# Mutating a helical minibinder against a flavodoxin family protein

The starting design was a helical minibinder of 94 residues, with no confidently predicted way of sitting on its target, a bacterial flavodoxin family protein. Every structure and every verdict on binding here came from computation, not measurement.

Target sequence: MTKVLILNGSARKGGNTDTLIESFMHGAAKNCDVESLRVSDFNVRPCKGCNACKASDTGRCVVHDDMMYFWEKLSKTDVLIIASPVYFYGISATLKAIVDRLHAPARSELPLKKLGLLLVAASSDPTVFDPIKLQYEKILSYFKLQNAGIVCVGGVEKPGDAQGSPLLAEAEKMGGLIE

Starting binder: NRYRLFFRIAYVLFELLMEVDDDDIDEKKRIADEFEEYLDRLLGGDPDSDRVIRIRELLDEARDTDDVRELERLFFQAFRIVREMNEDDEAANQ

Predicted complex (target, then binder):
Amino acid sequence: MTKVLILNGSARKGGNTDTLIESFMHGAAKNCDVESLRVSDFNVRPCKGCNACKASDTGRCVVHDDMMYFWEKLSKTDVLIIASPVYFYGISATLKAIVDRLHAPARSELPLKKLGLLLVAASSDPTVFDPIKLQYEKILSYFKLQNAGIVCVGGVEKPGDAQGSPLLAEAEKMGGLIE
Amino acid sequence: NRYRLFFRIAYVLFELLMEVDDDDIDEKKRIADEFEEYLDRLLGGDPDSDRVIRIRELLDEARDTDDVRELERLFFQAFRIVREMNEDDEAANQ
């Protein structure tokens, strides 16, 4: 069974990121083993830029923190979903720290085939998502991953604002198309 | 030293637990039992009893759950305490 891992970059429980993730999971659970991890529950330090990972026996980062949990989960993961609120045109800093550390050589040994993107933003301006989408496209190309889809929900600030959005159905459809 | 030895054992047990099939929750629980057995053998008289007690509480919760994802999270929390104990001991010896 295809294994889907969602990295939730929001520290806010019950917010709009969680709502979007729940809709995606309803669709994905039909055909996939799906799990969501709130990254704020973990202590993952930023990449130091030292390149010691290139010399290590495992090809993993030499900084021993909670990134090891994500390496173990990812070693069984076929599809990775990056889910985040937009904070100053980026994904959350805590989620970005994990993404940065996947540049280590051990990433090439992961069974990962597809990447997907779920975003929420308070702004109604659709261009708020453009910087993240461009980064996402570069990551797909660099890691040679297929796109599992993108759903971006703007104009949502308070918990509950995403309820009733037709984009929740798009997230559910996106999840249901994963095989 | 006993902290470094236990940390190395705990690391191996964590890797083994994560490798076990998600459907085999009983084997994951057996690994949690093995973790506690080594805790008792190597750190049973440790003056830092608060952290040892917390590890036991986490492992008890791991044995009681029917949710493999919750079991993995609880085990990892226990492992993090062991990692912290080893880091503190290494710092004290510098």

Each candidate was made from the working design, meaning the best binder up to that point, and compared with it. All mutations were in the binder.

## Helix 4 and a loop residue

The first candidate, p.Phe79Met in helix 4, probably left the binder holding the target less tightly. It traded a rigid aromatic ring for a flexible hydrophobic chain. Neither version had a reliable placement, so contacts could not explain the decline, and Phe79 stayed.

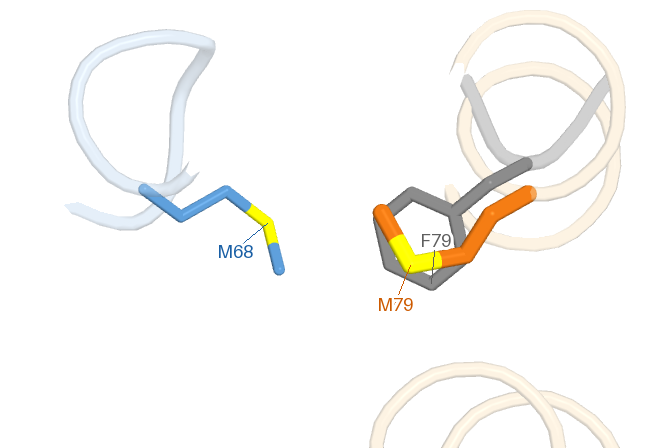
The p.Phe79Met site with target Met68, showing the old side chain in gray, the new one in orange and the target in blue. Dashes in these pictures mark polar contacts in a single prediction; the discussion ignores those that don't recur across predictions.

The p.Arg83Trp variant, further along helix 4, was predicted to be a worse binder than the working design. A bulky indole replaced a positive charge, but the binder's position remained uncertain and no particular contact could be blamed. Arg83 was kept.

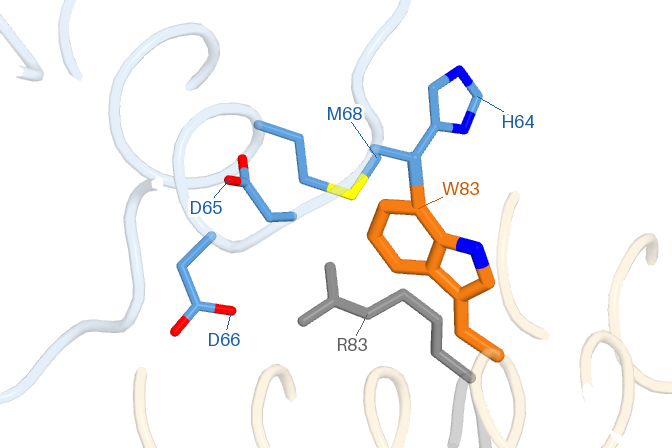
The p.Arg83Trp site with target His64, Asp65, Asp66 and Met68.

The next candidate combined p.Val20Asp in a loop with p.Phe76Val and p.Arg83Met in helix 4, and modelling suggested lower affinity than before. It added an acid, shrank a hydrophobic side chain and removed a positive charge. With no dependable pose, the effects could not be separated, and all three were dropped.

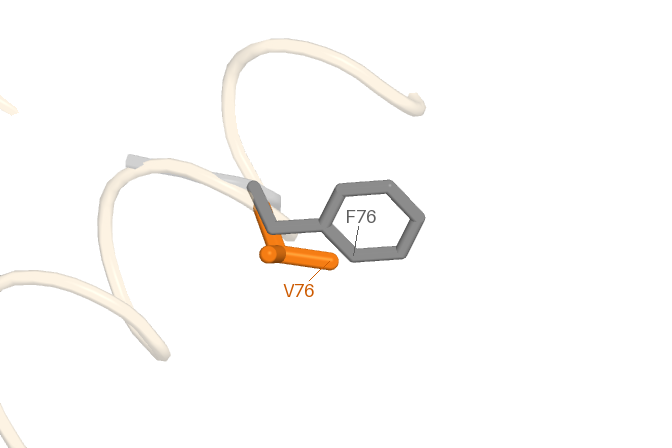
The p.Phe76Val site, with the old binder laid onto the new pose and no target residue close enough to draw.

I'd call p.Arg69Lys, in helix 4, neutral for predicted binding. The charge was conserved, and the binder still lacked a well-defined place on the target. The starting sequence remained the working design.

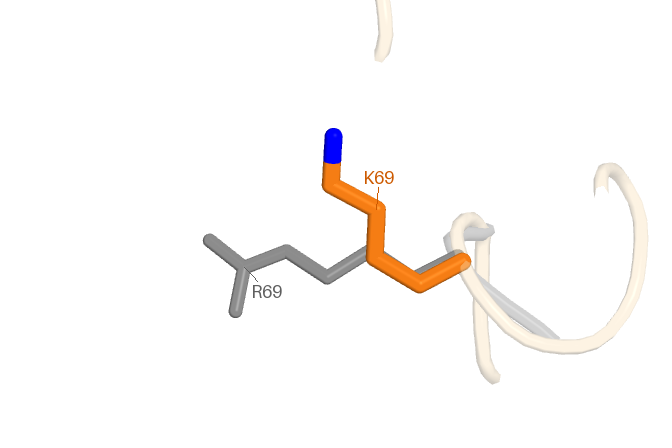
The p.Arg69Lys site, with the old binder laid onto the new pose and no target residue within drawing range.

## Helix 1 and the charged positions of helix 4

With p.Tyr11Leu in helix 1, the binder was predicted to outperform the working design by a wide margin. A confident pose appeared, with helices 1 and 4 against the target, yet Leu11 itself only grazed target Met68. So light a contact hardly explained the gain. Perhaps the smaller, nonpolar leucine let the helices settle where tyrosine had been in the way. This became the working design.

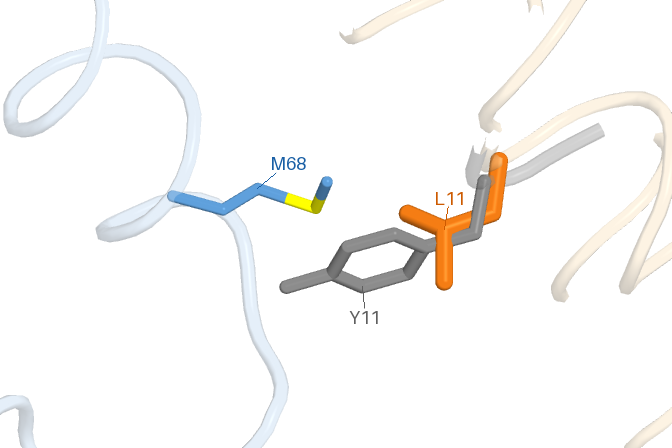
The p.Tyr11Leu site with target Met68.

The mutation p.Glu72Asp, in helix 4, probably left the binder holding the target far less tightly. The binder's Glu72 had formed a salt bridge with target Lys73 while lying near the like-charged target Glu35. Aspartate kept the bridge and escaped that repulsion, and the binder's Glu15 no longer sat near target Glu72. However, the binder's Met18 lost its packing on target Tyr69. I inferred that the shorter acid might have maintained its bridge at the cost of the fit elsewhere, and glutamate stayed.

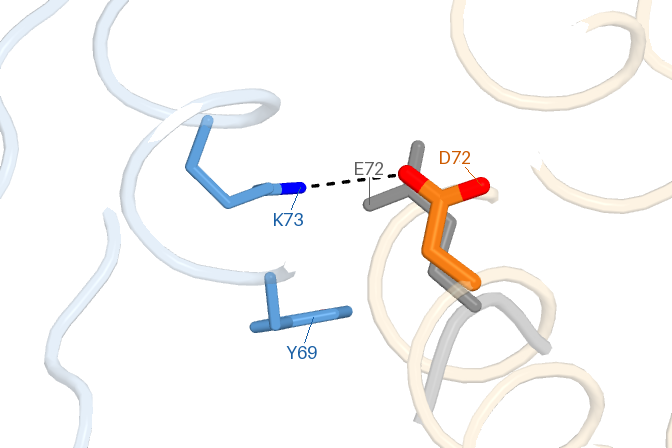
The p.Glu72Asp site with target Tyr69 and Lys73.

The p.Arg69Lys variant, now made in the Leu11 background, was computed to be a much worse binder than the working design. Arg69 had made a salt bridge with target Asp33, hydrogen-bonded to the backbone of target Val34 and packed on target Glu35, all strand residues. Lysine kept the bridge and packing but lost the hydrogen bond, and the binder's Val20 lost a backbone hydrogen bond to target Lys76. A single amino group apparently could not stand in for arginine's broad, multi-donor head. The swap, harmless before there was a defined interface, was discarded.

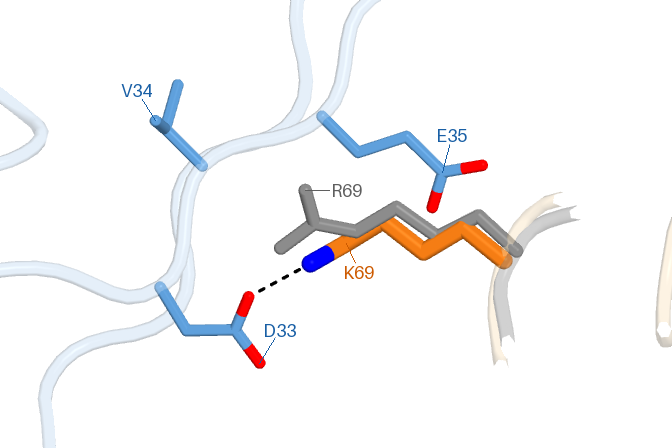
The p.Arg69Lys site with target Asp33, Val34 and Glu35.

For p.Arg69His, the model suggested higher affinity than before. Histidine gave up the salt bridge and the Val34 bond, but hydrogen-bonded to target Asp33, Glu35 and Lys73 while still packing on Glu35. Its ring can both donate and accept hydrogen bonds, which plausibly suited this mix of acids and a base.

Nearby, the binder's Glu72 gained a salt bridge with target Lys76, its Arg73 packed on target Leu37, and its Glu15 was no longer close to target Glu72. The Val20 bond disappeared here too, so losing it was unlikely to be the whole reason for lysine's result. His69 joined the working design.

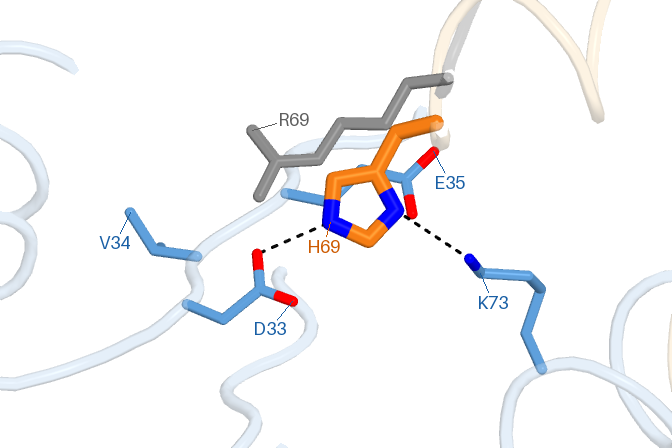
The p.Arg69His site with target Asp33, Val34, Glu35 and Lys73.

I'd call the combination of p.Lys28Arg in helix 2 with p.His69Arg and p.Glu72Gln in helix 4 a heavy loser for predicted binding. The binder adopted a different pose, in which none of the new residues held a lasting contact. Lys28 had merely sat near the like-charged target Lys76, but His69's hydrogen bonds and the binder's Glu72 bridges to target Lys73 and Lys76 were all gone. Neutralizing that acid was a plausible cause, though the three mutations could not be judged separately. None was kept.

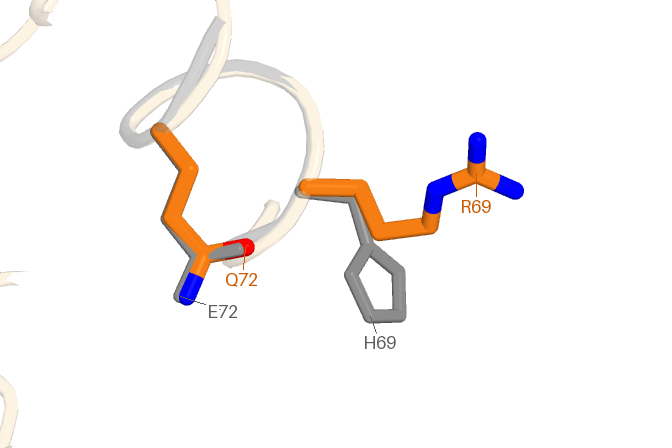
The p.His69Arg and p.Glu72Gln sites, with the old binder laid onto the new pose and no target residue near enough to show.

## Helix 1, position 69 and outlying residues

With p.Glu15Arg in helix 1, the binder roughly matched the working design in predicted binding. Glu15 had no persistent partner, and arginine only brushed target Glu72. The opposite charges evidently met too loosely to matter, so Glu15 stayed.

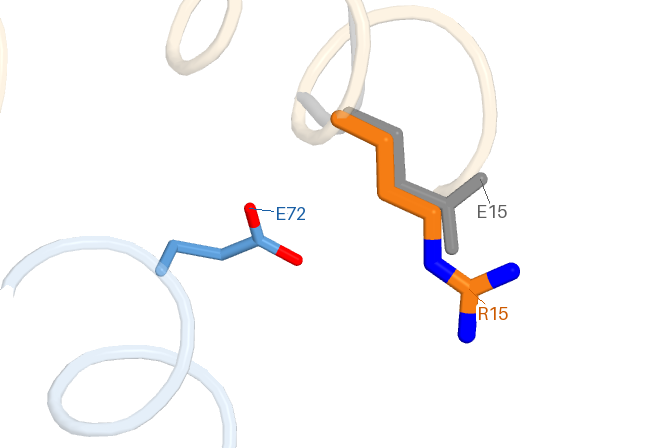
The p.Glu15Arg site with target Glu72.

Also in helix 1, p.Phe7Tyr probably left the binder holding the target about as tightly. Neither ring engaged the target consistently, leaving the added hydroxyl without a partner there. The binder's Arg83 lost a hydrogen bond to the backbone of target Asp65 at no evident cost. Phe7 was retained.

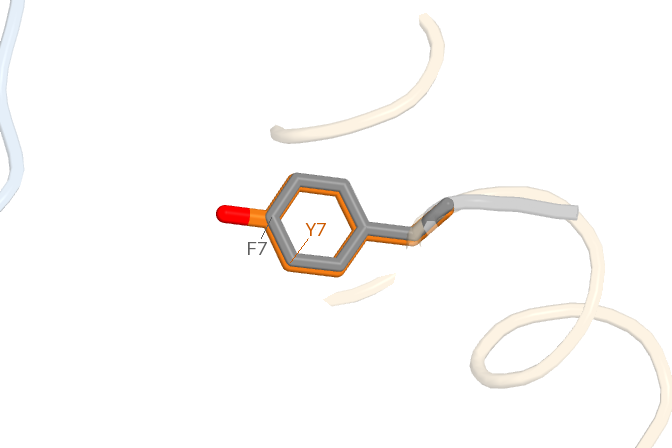
The p.Phe7Tyr site, with no target residue close enough to draw.

Back in helix 4, the p.His69Tyr variant was predicted to be a far worse binder than the working design. Tyrosine still packed on target Glu35, but histidine's hydrogen bonds to target Asp33, Glu35 and Lys73 vanished. The binder's Asp22 also moved out of range of the like-charged target Asp33, which did not compensate. An aromatic ring alone seemed insufficient, presumably because the site needed well-placed polar atoms. His69 stayed.

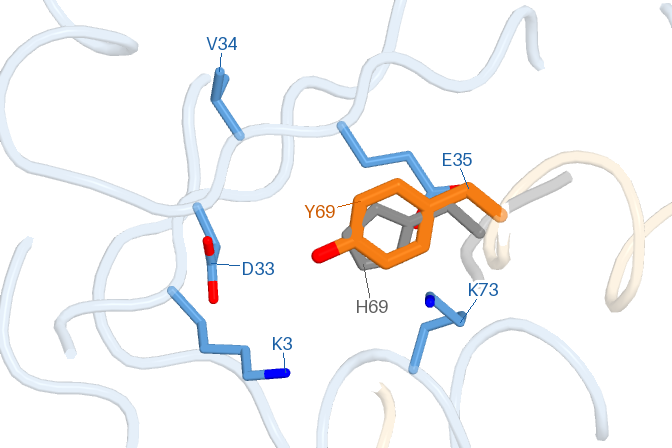
The p.His69Tyr site with target Lys3, Asp33, Val34, Glu35 and Lys73.

Another candidate joined p.Glu19Arg in helix 1 with p.Glu87Asp and p.Asp88Glu in helix 4, and the model suggested higher affinity than before. Glu19 had made no stable contact, whereas Arg19 formed a salt bridge with target Glu72, despite coming near the positive target Arg60. Positions 87 and 88 had no regular partners before or after. The new bridge was the most visible explanation, but no variant isolated it. All three mutations entered the working design.

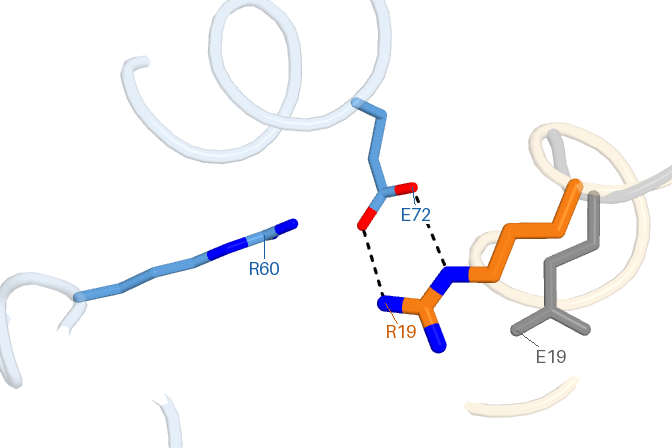
The p.Glu19Arg site with target Arg60 and Glu72.

I'd call p.Arg54Glu, in helix 3, neutral for computed binding. Neither side chain made sustained contact with the target, which probably explained why even a charge reversal went unnoticed. It was not carried forward.

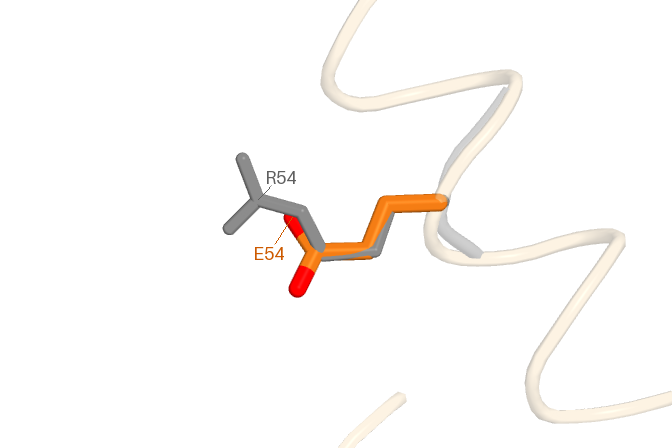
The p.Arg54Glu site, with no target residue within drawing range.

## The target-facing sides of helices 4 and 1

With p.Phe76Tyr in helix 4, the binder was expected to perform about as well as the working design. Phenylalanine had packed on target Phe42, Asp66, Met68 and Tyr69. Tyrosine preserved all of this and added a hydrogen bond to Asp66. That bond may only have repaid the cost of taking the hydroxyl out of water. Phe76 stayed.

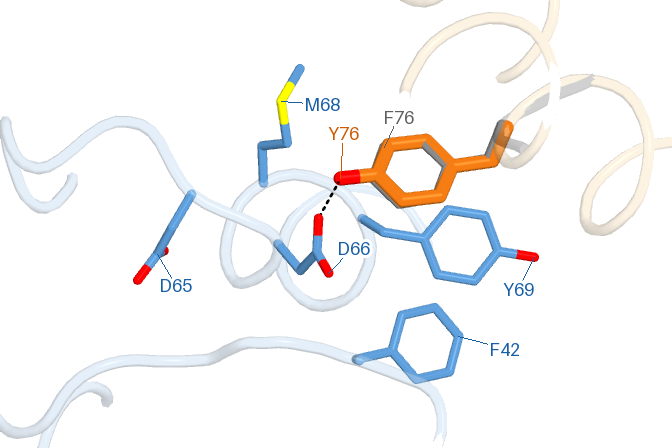
The p.Phe76Tyr site with target Phe42, Asp65, Asp66, Met68 and Tyr69.

The mutation p.His69Thr probably left the binder holding the target much less tightly. In this working design, His69 had packed on target Asp33 and Glu35 and hydrogen-bonded to both, as well as to target Lys73. Threonine retained only the packing on Glu35. The binder's Arg73 came off target Leu37, and its Asp22 drew away from target Lys76 and Asp33. Though polar, threonine was likely too short to span the site, and it was dropped.

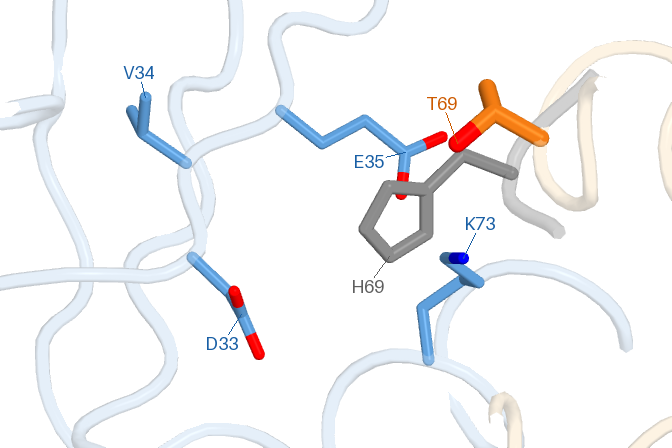
The p.His69Thr site with target Asp33, Val34, Glu35 and Lys73.

The p.Phe14Lys variant, in helix 1, was modelled as a far worse binder than the working design. Phe14 had rested on target Met68, Tyr69 and Glu72, and with lysine the binder no longer had a trustworthy pose. Despite the nearby acid, this spot seemed to need a broad nonpolar surface more than a positive charge. Phe14 was kept.

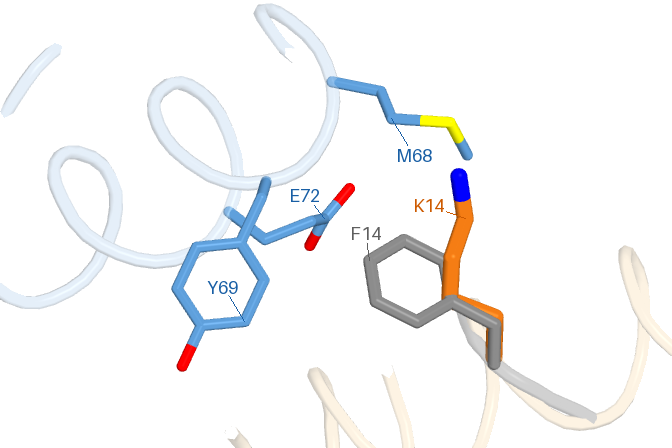
The p.Phe14Lys variant laid onto the earlier design's pose, with target Met68, Tyr69 and Glu72.

For p.Met18Arg in helix 1, together with p.His69Lys and p.Arg73Lys in helix 4, the model suggested much lower affinity than before. Met18 had packed on target Tyr69, Glu72 and Lys73, with a backbone hydrogen bond to target Lys76. His69 had held its polar network, and the binder's Arg73 had bridged to target Glu35 and packed on Leu37. The variant could not be placed with confidence. Arginine beside the target's lysines may have been unfavorable, and lysine at 69 had fared badly once before, but no single mutation could be blamed. None was adopted.

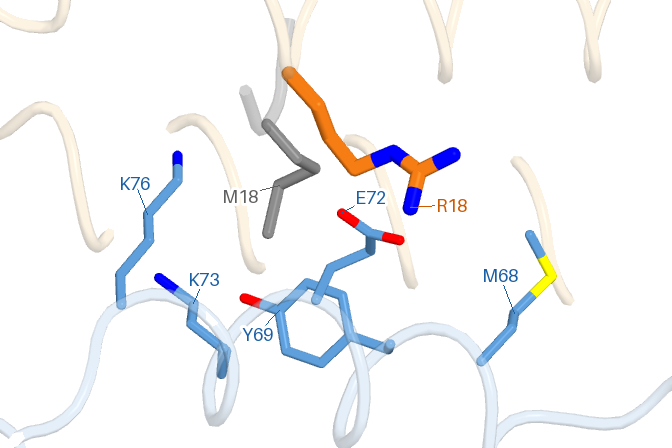
The p.Met18Arg site with target Met68, Tyr69, Glu72, Lys73 and Lys76.

## The whole interface

The best design overall carried p.Tyr11Leu, p.Glu19Arg, p.Arg69His, p.Glu87Asp and p.Asp88Glu. It had a confidently modelled interface and was predicted to bind far better than the start.

Final binder: NRYRLFFRIALVLFELLMRVDDDDIDEKKRIADEFEEYLDRLLGGDPDSDRVIRIRELLDEARDTDDVHELERLFFQAFRIVREMNDEDEAANQ

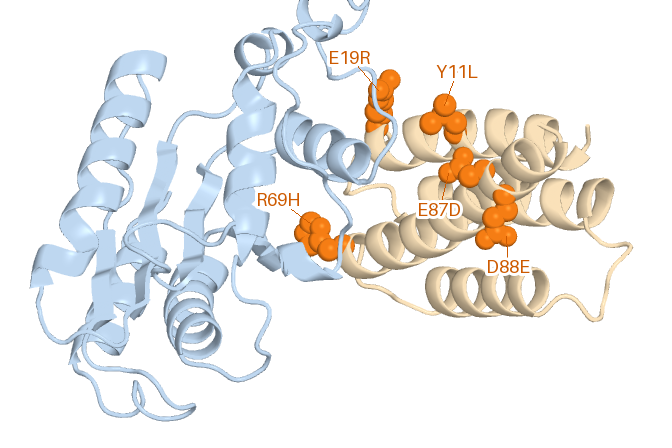
The final complex, with the target in pale blue, the binder in pale orange and side chains that differ from the start as orange spheres.

The predictions favored hydrophobic cover over the target's helical patch around Met68 and Tyr69, supplied by the binder's Phe14, Met18, Phe76 and Phe79. Position 76 accepted tyrosine as well as phenylalanine, while lysine at 14 undid the pose. At position 11, leucine was strongly preferred to tyrosine, although it was not a steady contact in the final complex.

Beside that patch, the predictions favored polar side chains with the right reach. Histidine at binder position 69 best served target Asp33, Glu35 and Lys73, with arginine behind it. Glutamate at binder position 72 paired with target Lys73 and Lys76. Further salt bridges joined the binder's Arg19 to target Glu72, its Asp22 to target Lys3 and Lys76, its Arg73 to target Glu35, and its Arg80 and Arg83 to target Asp66, though their individual worth was not established.

The substitutions tried at binder positions 7, 15 and 54 made little predicted difference. Those to avoid, by these predictions, were lysine at 14, lysine, tyrosine or threonine at 69, and aspartate at 72. Keeping the charge was not enough at 69 or 72, where length and hydrogen-bonding geometry appeared to matter as well.